The target is a bacterial protein containing the N-terminal domain of the phosphoserine phosphatase RsbU.

Target sequence: MEKTGLCYEYVDLLRDYLESPEELDLYNASLLGKEFIRKGIGPEDIIEMHYKSIRKIFEEICPADEKDAFLKSFRILLEVMMAYGMAYKHYLDSVVPGSGR

Starting nanobody, numbered sequentially along the chain: QVQLQESGGGLVQAGGSLRLSCAASGSTSGIKAMGWYRQAPGKEREFVAGILDVDFTDYADSVKGRFTISRDNDTVYLQMNSLKPEDTAVYYCAAAVRVGPRGREYEEYWGQGTQVTVSS

Modelled complex:
């Protein structure tokens, strides 16, 4: 599986949002969350990539307000993982008897 | 536009090593990922290794532990150790370039390929 294609899209999304937050970035984050589950990319890979990306990006841009920069990066991760989780729950409700109360 | 030039291919005995290089030129500021693919005769092209403009790398399972991808500015290297006859293929460099300031649009560029032949 070629997961580098979705990975560099995620990295660019982080950079865009950290530089100039826009609502389109949050929408694109949700789309990536759905794409990750469709491509079989697990949450452990997404989290590892996020951590590695933030370490390098913060070294490159040296944000003046580190708390604000971290919260922005986490907002993108949250949006991705919320979309991922909702898509996964829908899958479980459709194939696992009794999983949905 | 981006041009990719591979070098470093050749003939080597099994167990040996080779180092491939891929130099990118042209409008390189938009390159977000570079990597290597290979194609053996009669087979489909397959992913070998990739590197992002952050320190994130990925490898095909068949080469993990034997191959190492690295980058220095616009040049990407593939160190290939413990080579096996099944590594024989034409190796292609590829780059993903972001087109536009925001969004999910990327273009892929490919080199001409370099032959790697591993004799038993």
């Amino acid at each position: 599986m070629e997961k580098t294609g979705l990975c560099y899209e995620y990295v660019d999304l982080l950079r865009d949002y950290l530089e100039s937050p826009e609502e389109l970035d949050l929408y694109n984050a949700s789309l990536l969350g759905k794409e990750f589950i469709r491509k079989g990319i697990g949450p452990e890979d997404i989290i590892e990539m996020h951590y590695k990306s933030i370490r390098k990006i913060f070294e490159e841009i040296c944000p003046a307000d580190e708390k604000d920069a971290f919260l922005k990066s986490f907002r993108i991760l949250l949006e991705v993982m919320m979309a991922y989780g909702m898509a996964y729950k829908h899958y479980l409700d459709s194939v696992v008897p009794g999983s949905g109360r | 536009q981006v041009q990719l030039q591979e070098s470093g291919g050749g003939l080597v005995q099994a167990g040996g090593s080779l180092r491939l290089s891929c130099a990118a030129s042209g409008s390189t500021s938009g390159i977000k990922a570079m990597g290597w693919y290979r194609q053996a005769p009669g087979k489909e092209r397959e992913f070998v290794a990739g590197i992002l403009d952050v320190d994130f790398t990925d490898y095909a399972d068949s080469v993990k532990g034997r191959f190492t991808i690295s980058r220095d500015n616009d040049t990407v290297y593939l160190q290939m150790n413990s080579l096996k006859p099944e590594d024989t293929a034409v190796y292609y460099c590829a780059a993903a370039v972001r087109v536009g300031p925001r969004g999910r649009e990327y273009e892929e560029y490919w080199g001409q390929g370099t032959q790697v032949t591993v004799s038993s």

All structures and binding changes described here are computer predictions, not laboratory measurements.

## Mutant 1

L52I/D55K/R102L/Y106Q gives a large predicted loss, so the starting nanobody remains the working design. The mutant cannot be placed reliably, leaving only the old contacts as evidence. In CDR3, Arg102 forms salt bridges with target Glu22 and Asp25, which leucine cannot do. Binder Leu52 and Tyr106 both lie against target Tyr8, so disturbed packing there may also contribute.

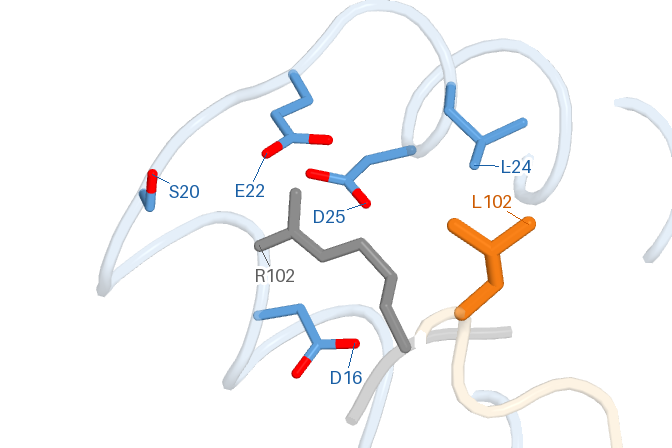
R102L overlaid on the earlier pose, with the old side chain gray, the new one orange, and target residues including Asp16, Glu22 and Asp25 blue. In every panel, a dashed line is a polar contact in that particular model; the discussion ignores those that don't recur across predictions.

## Mutant 2

D55E/R98F also brings a large predicted loss, with no trustworthy binding geometry. Binder Asp55 only grazes target Lys52, and glutamate keeps its charge. The likelier cause is removing Arg98, which pairs with target Asp12 and Asp16: phenylalanine offers those acids neither charge nor hydrogen bonds.

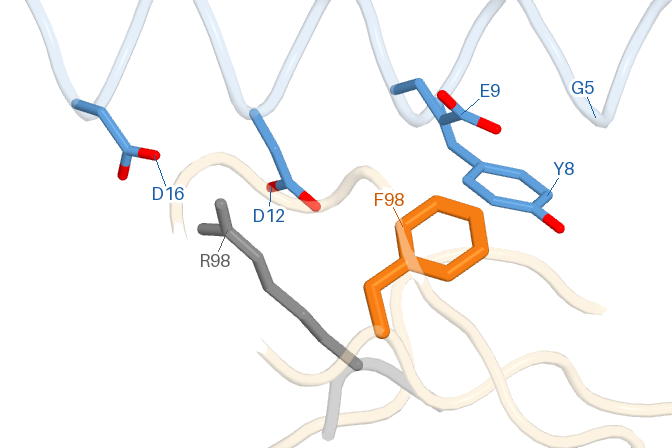
R98F overlaid on the earlier pose, near target Tyr8, Asp12 and Asp16.

## Mutant 3

With P101E/R104P/Y106V, the result is a predicted loss. Pro104 touches target Glu9 but cannot reproduce the arginine's salt bridge to it. Val106 still reaches target Tyr8, yet lacks the tyrosine's contact with Glu9 and hydrogen bond to Asp12. Binder position 101 stays marginal, so the missing polar interactions seem the better explanation.

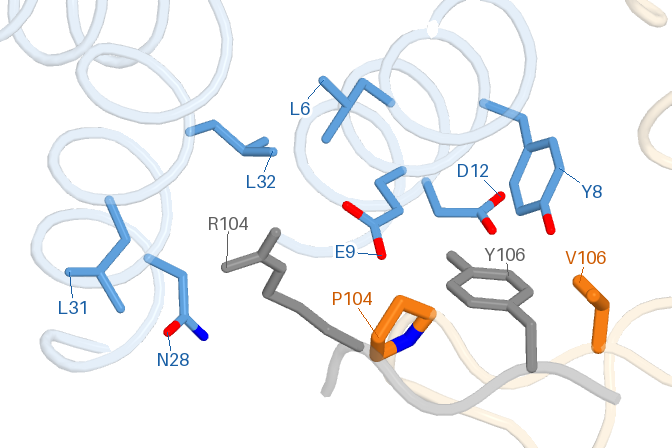
R104P and Y106V beside target Tyr8, Glu9, Asp12 and Asn28.

## Mutant 4

A96S/Y106V produces a large predicted loss, and its placement is uncertain. Both original residues contact target Tyr8. Putting a polar hydroxyl beside that ring while removing an aromatic partner plausibly weakens the same hydrophobic patch twice.

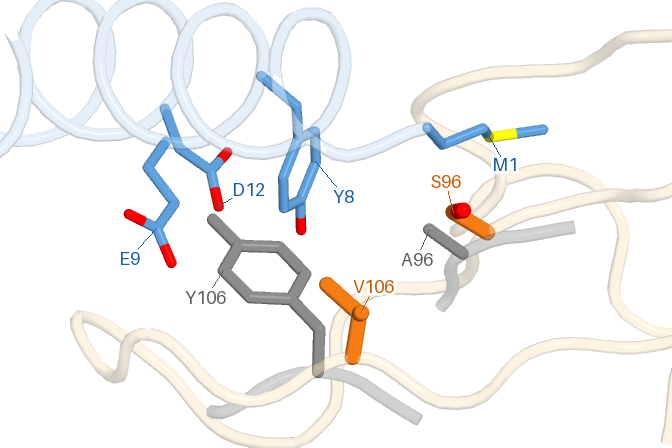
A96S and Y106V with target Tyr8, Glu9 and Asp12.

## Mutant 5

K32R/D58Y yields a predicted gain and becomes the working design. In CDR1, Arg32 preserves the lysine's packing on target Tyr8 and salt bridge to Asp12, still close to the like-charged Arg15. In CDR2, Tyr58 trades contact with target Lys3 for packing and a hydrogen bond at Thr4.

Nearby, binder Leu52 picks up target Met49, Val54 picks up Ser53, and Phe56 exchanges Cys7 for Asp45. Better seating of CDR2 may explain the gain, though neither mutation can be credited alone.

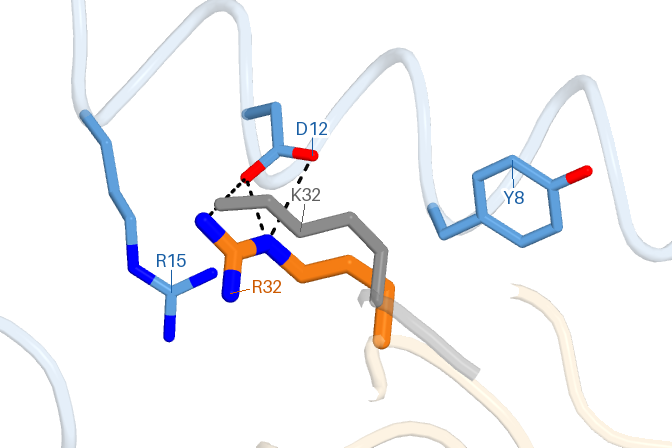
K32R among target Tyr8, Asp12 and Arg15.

## Mutant 6

Y58F/R102Q/Y106G/E108S leads to a large predicted loss. No dependable complex emerges, but the chemistry removed is suggestive. Phe58 has no hydroxyl to offer target Thr4, Gln102 has no charge for Glu22 and Asp25, and Gly106 has no side chain for Tyr8, Glu9 or Asp12.

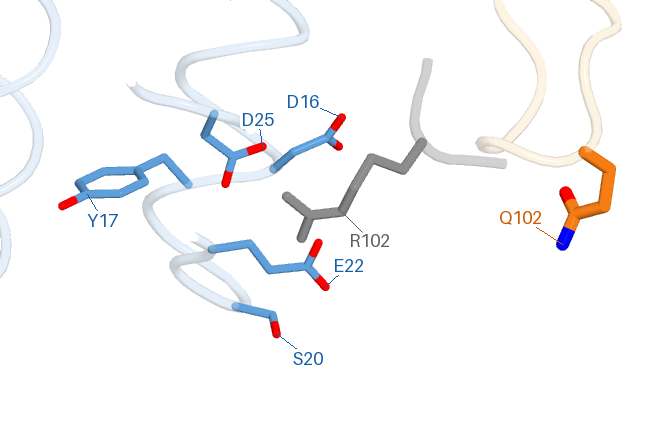
R102Q superimposed on the earlier pose, with target Asp16, Glu22 and Asp25.

## Mutant 7

For V54I/T57A/Y106R/E108L, the outcome is a predicted loss. Ile54 extends its packing to target Met49 and Lys52, while binder position 57 still makes no lasting contact. Arg106 forms a salt bridge with target Asp12 but gives up Glu9, Leu108 lets go of target Met1, and binder Leu52 loses Met49. The added contacts apparently do not make up for those surrendered.

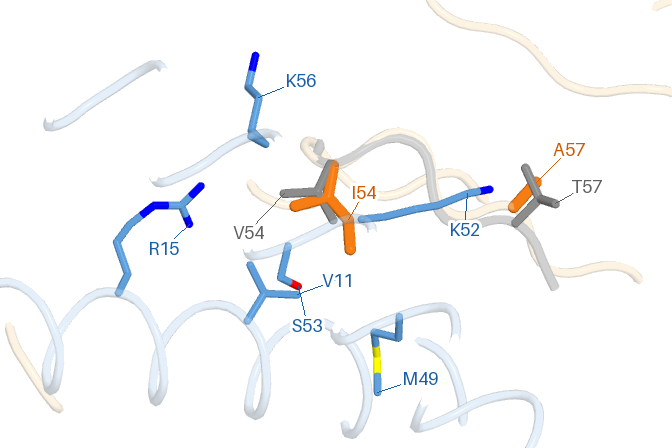
V54I and T57A with target Val11, Met49, Lys52, Ser53 and Lys56.

## Mutant 8

R32G/L52A causes a large predicted loss. Gly32 loses the salt bridge to target Asp12 and scarcely reaches Tyr8, while Ala52 no longer contacts target Cys7, Tyr8 or Met49. Binder Arg104 also parts from target Glu9. Both truncations strip packing from Tyr8, suggesting that this ring needs to be well enclosed.

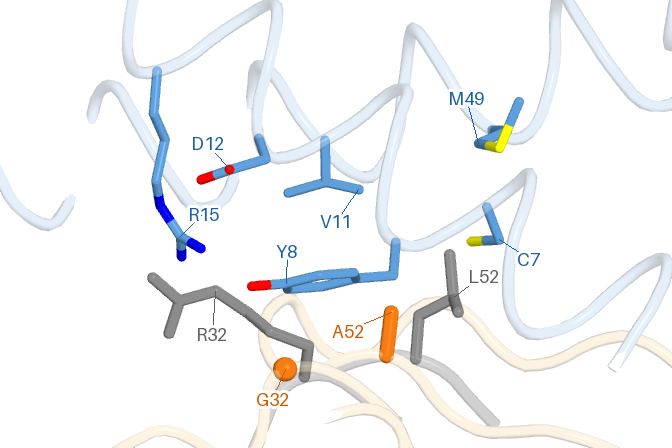
R32G and L52A around target Cys7, Tyr8, Asp12 and Met49.

## Mutant 9

L52F/D55Q/Y106L shows a large predicted loss and no convincing docked arrangement. Phenylalanine may be too bulky for the space Leu52 fills among target Cys7, Tyr8 and Met49. Leu106 is hydrophobic, but cannot supply the tyrosine's hydrogen bond to target Asp12.

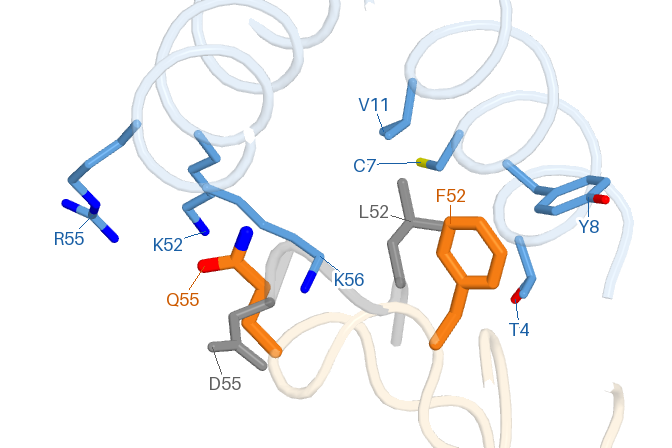
L52F and D55Q with target Cys7, Tyr8, Lys52 and Lys56.

## Mutant 10

F56V/Y106H/E108I comes out as a predicted loss. Binder Phe56 spans target Asp45, Glu48, Met49 and Lys52, whereas the smaller valine holds only Lys52. His106 keeps target Tyr8 and the hydrogen bond to Asp12 but drops Glu9, and Ile108 leaves target Met1. Reduced coverage of the target helices is a reasonable explanation.

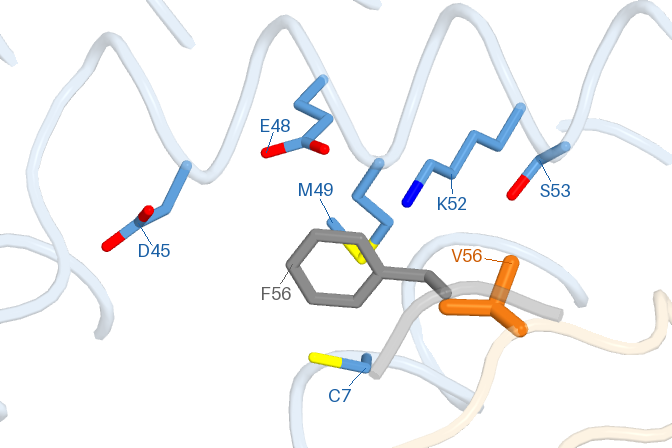
F56V beside target Asp45, Glu48, Met49 and Lys52.

## Mutant 11

R32D/R102N/E108R results in a large predicted loss, with a structure too uncertain to read new contacts from. In the old geometry, Asp32 would face target Asp12, turning attraction into repulsion, and Asn102 could not form salt bridges with target Glu22 and Asp25. Charge mismatch probably contributes.

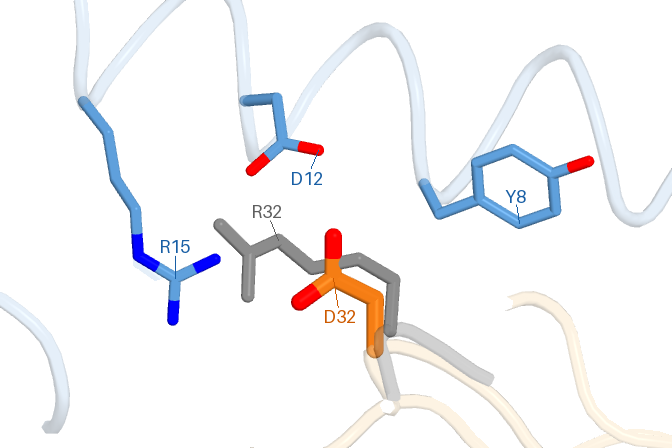
R32D laid over the earlier pose, near target Tyr8, Asp12 and Arg15.

## Mutant 12

F56Y/Y58D/A96V delivers a predicted gain, and all three mutations enter the working design. Tyr56 keeps target Glu48, Met49 and Lys52 while swapping Asp45 for Leu6. Position 58 returns to aspartate, leaving target Thr4 to touch Leu6 and hydrogen-bond to the Gly5 backbone. Val96 puts a larger hydrophobic group against target Tyr8, as binder Ala33 shifts from that ring to Met1.

Framework Phe47 also joins in at target Thr4 and Leu6. Together, the mutations seem to improve the fit around the target's N-terminal loop.

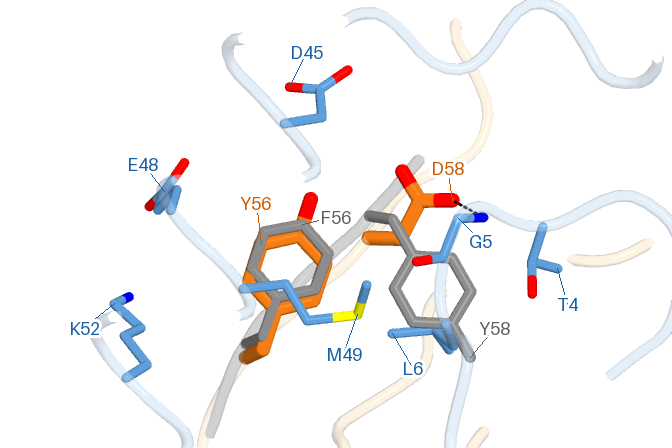
F56Y and Y58D with target Thr4, Gly5, Leu6, Glu48 and Met49.

## Mutant 13

P101S/R102K registers a predicted loss. Neither proline nor serine at 101 engages the target steadily. Lys102 retains the contacts with target Asp16, but loses the hydrogen bond to the Ser20 backbone and the salt bridges to Glu22 and Asp25. In this version of the loop, a single amine appears unable to replace arginine's broad guanidinium group. Some contacts with target Met1 and Thr4 disappear too.

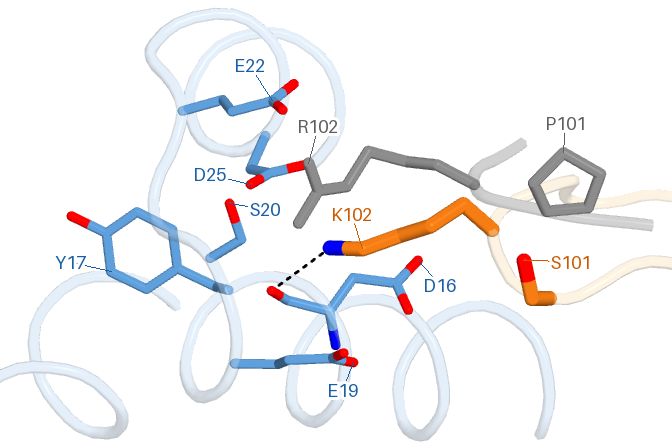
P101S and R102K near target Asp16, Ser20, Glu22 and Asp25.

## Mutant 14

From R32S/Y56F comes a predicted loss. Ser32 still touches target Tyr8, but offers Asp12 a hydrogen bond in place of a salt bridge, and binder Arg98 loses its own bridge to that acid. Phe56 moves from target Leu6 to Cys7, and binder Phe47 also releases Leu6. Either the weaker charge pairing or the looser hold on Leu6 could be responsible.

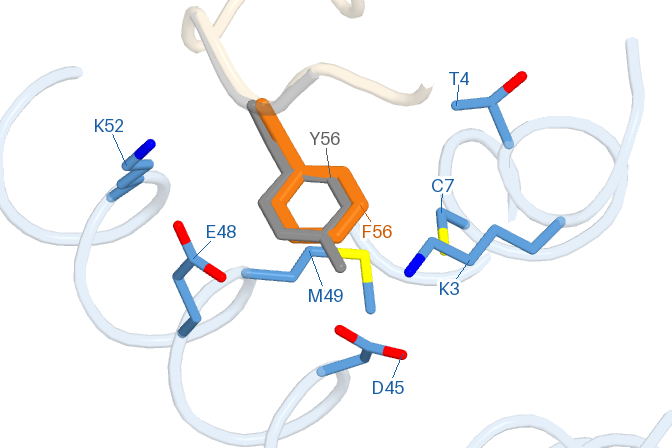
Y56F with target Cys7, Glu48, Met49 and Lys52.

## Mutant 15

G50S/V54L incurs a large predicted loss. Ser50 adds a hydrogen bond to target Thr4, and Leu54 touches target Val11, Ser53 and Lys56 just as valine does. Binder Ala33, Tyr37 and Phe47 lose interactions with the target's N-terminal loop, but other contacts appear. The contacts do not explain a loss this large.

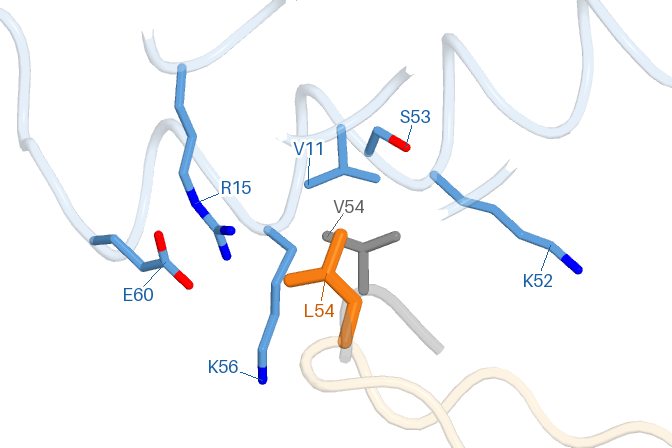
V54L among target Val11, Ser53 and Lys56.

## Mutant 16

I51R/P101S/R102K/G103H gives a predicted gain and is adopted as the working design. Arg51 only brushes target Leu6, as isoleucine does, and binder residues 101 to 103 make no stable contact, so all of Arg102's interactions are gone. Binder Arg104 gains packing on target Asp12 and Leu13 while losing salt bridges to Glu9 and Glu35.

Since P101S/R102K alone is a predicted loss, the reversal depends on I51R, G103H or both. A reshaped CDR3 is one possible reason, but the contacts leave the mechanism unclear.

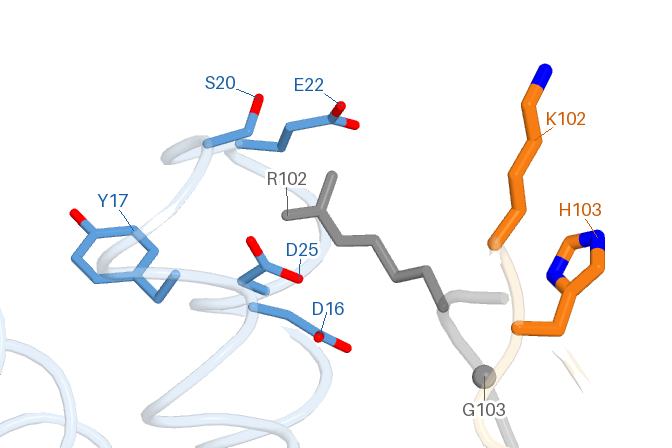
R102K and G103H with target Asp16, Ser20, Glu22 and Asp25.

## Mutant 17

D53Y/Y56W brings a large predicted loss and is not retained. Tyr53 reaches target Lys56 and Glu60 at the cost of the aspartate's salt bridge to Arg15. Trp56 keeps target Met49 and adds Cys7, but leaves Leu6 and Glu48. Binder Phe47 and Leu52 also lose Leu6, suggesting that the larger rings push CDR2 out of its seat.

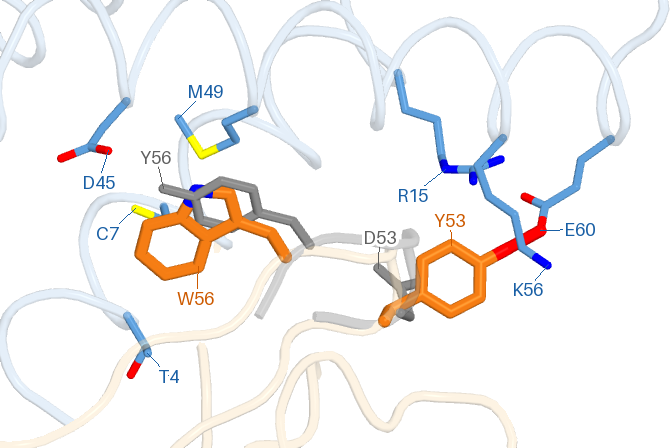
D53Y and Y56W with target Cys7, Arg15, Met49, Lys56 and Glu60.

## What the target favors

The best design is mutant 16, a large predicted gain over the start, carrying K32R/I51R/F56Y/A96V/P101S/R102K/G103H.

Final sequence: QVQLQESGGGLVQAGGSLRLSCAASGSTSGIRAMGWYRQAPGKEREFVAGRLDVDYTDYADSVKGRFTISRDNDTVYLQMNSLKPEDTAVYYCAAVVRVGSKHREYEEYWGQGTQVTVSS

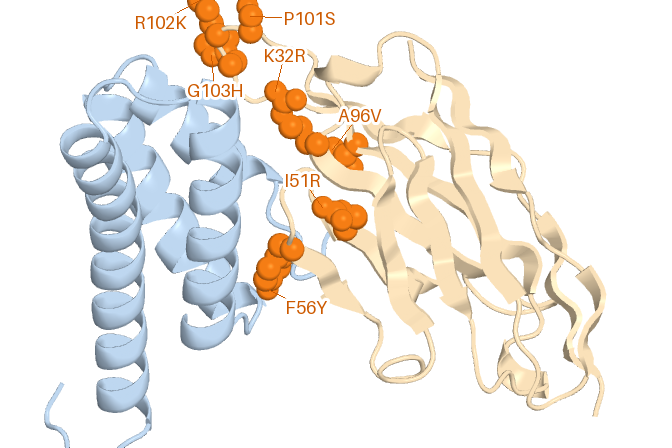
The final complex, with the target pale blue, the binder pale orange, and side chains that differ from the start as orange spheres.

The predictions favor a binder that surrounds target Tyr8 and brings positive charge to the neighboring acids. Binder Leu52 and Val96 supply aliphatic packing against the ring, while Tyr106 combines aromatic packing with a hydrogen bond to target Asp12. Arginines suit binder positions 32, 98 and 104: Arg32 pairs with target Asp12, Arg98 with Asp12 and Asp16, and Arg104 with Asp16 and Asp25. Position 102 need not touch the target in the final loop.

Around target Leu6, the favored binder residues are Phe47, Leu52, Asp58 and Tyr56, whose ring also reaches target Glu48 and Met49. Framework Tyr37 holds target Met1, the compact Val54 fits between target Val11 and Ser53, and binder Asp53 complements target Arg15.

The predictions argue against replacing binder Tyr106, removing positive charge at 32 or 98, reshaping Leu52, enlarging Val54, or putting valine or tryptophan at 56. Every mutant combines several mutations, so these single-position preferences remain inferences.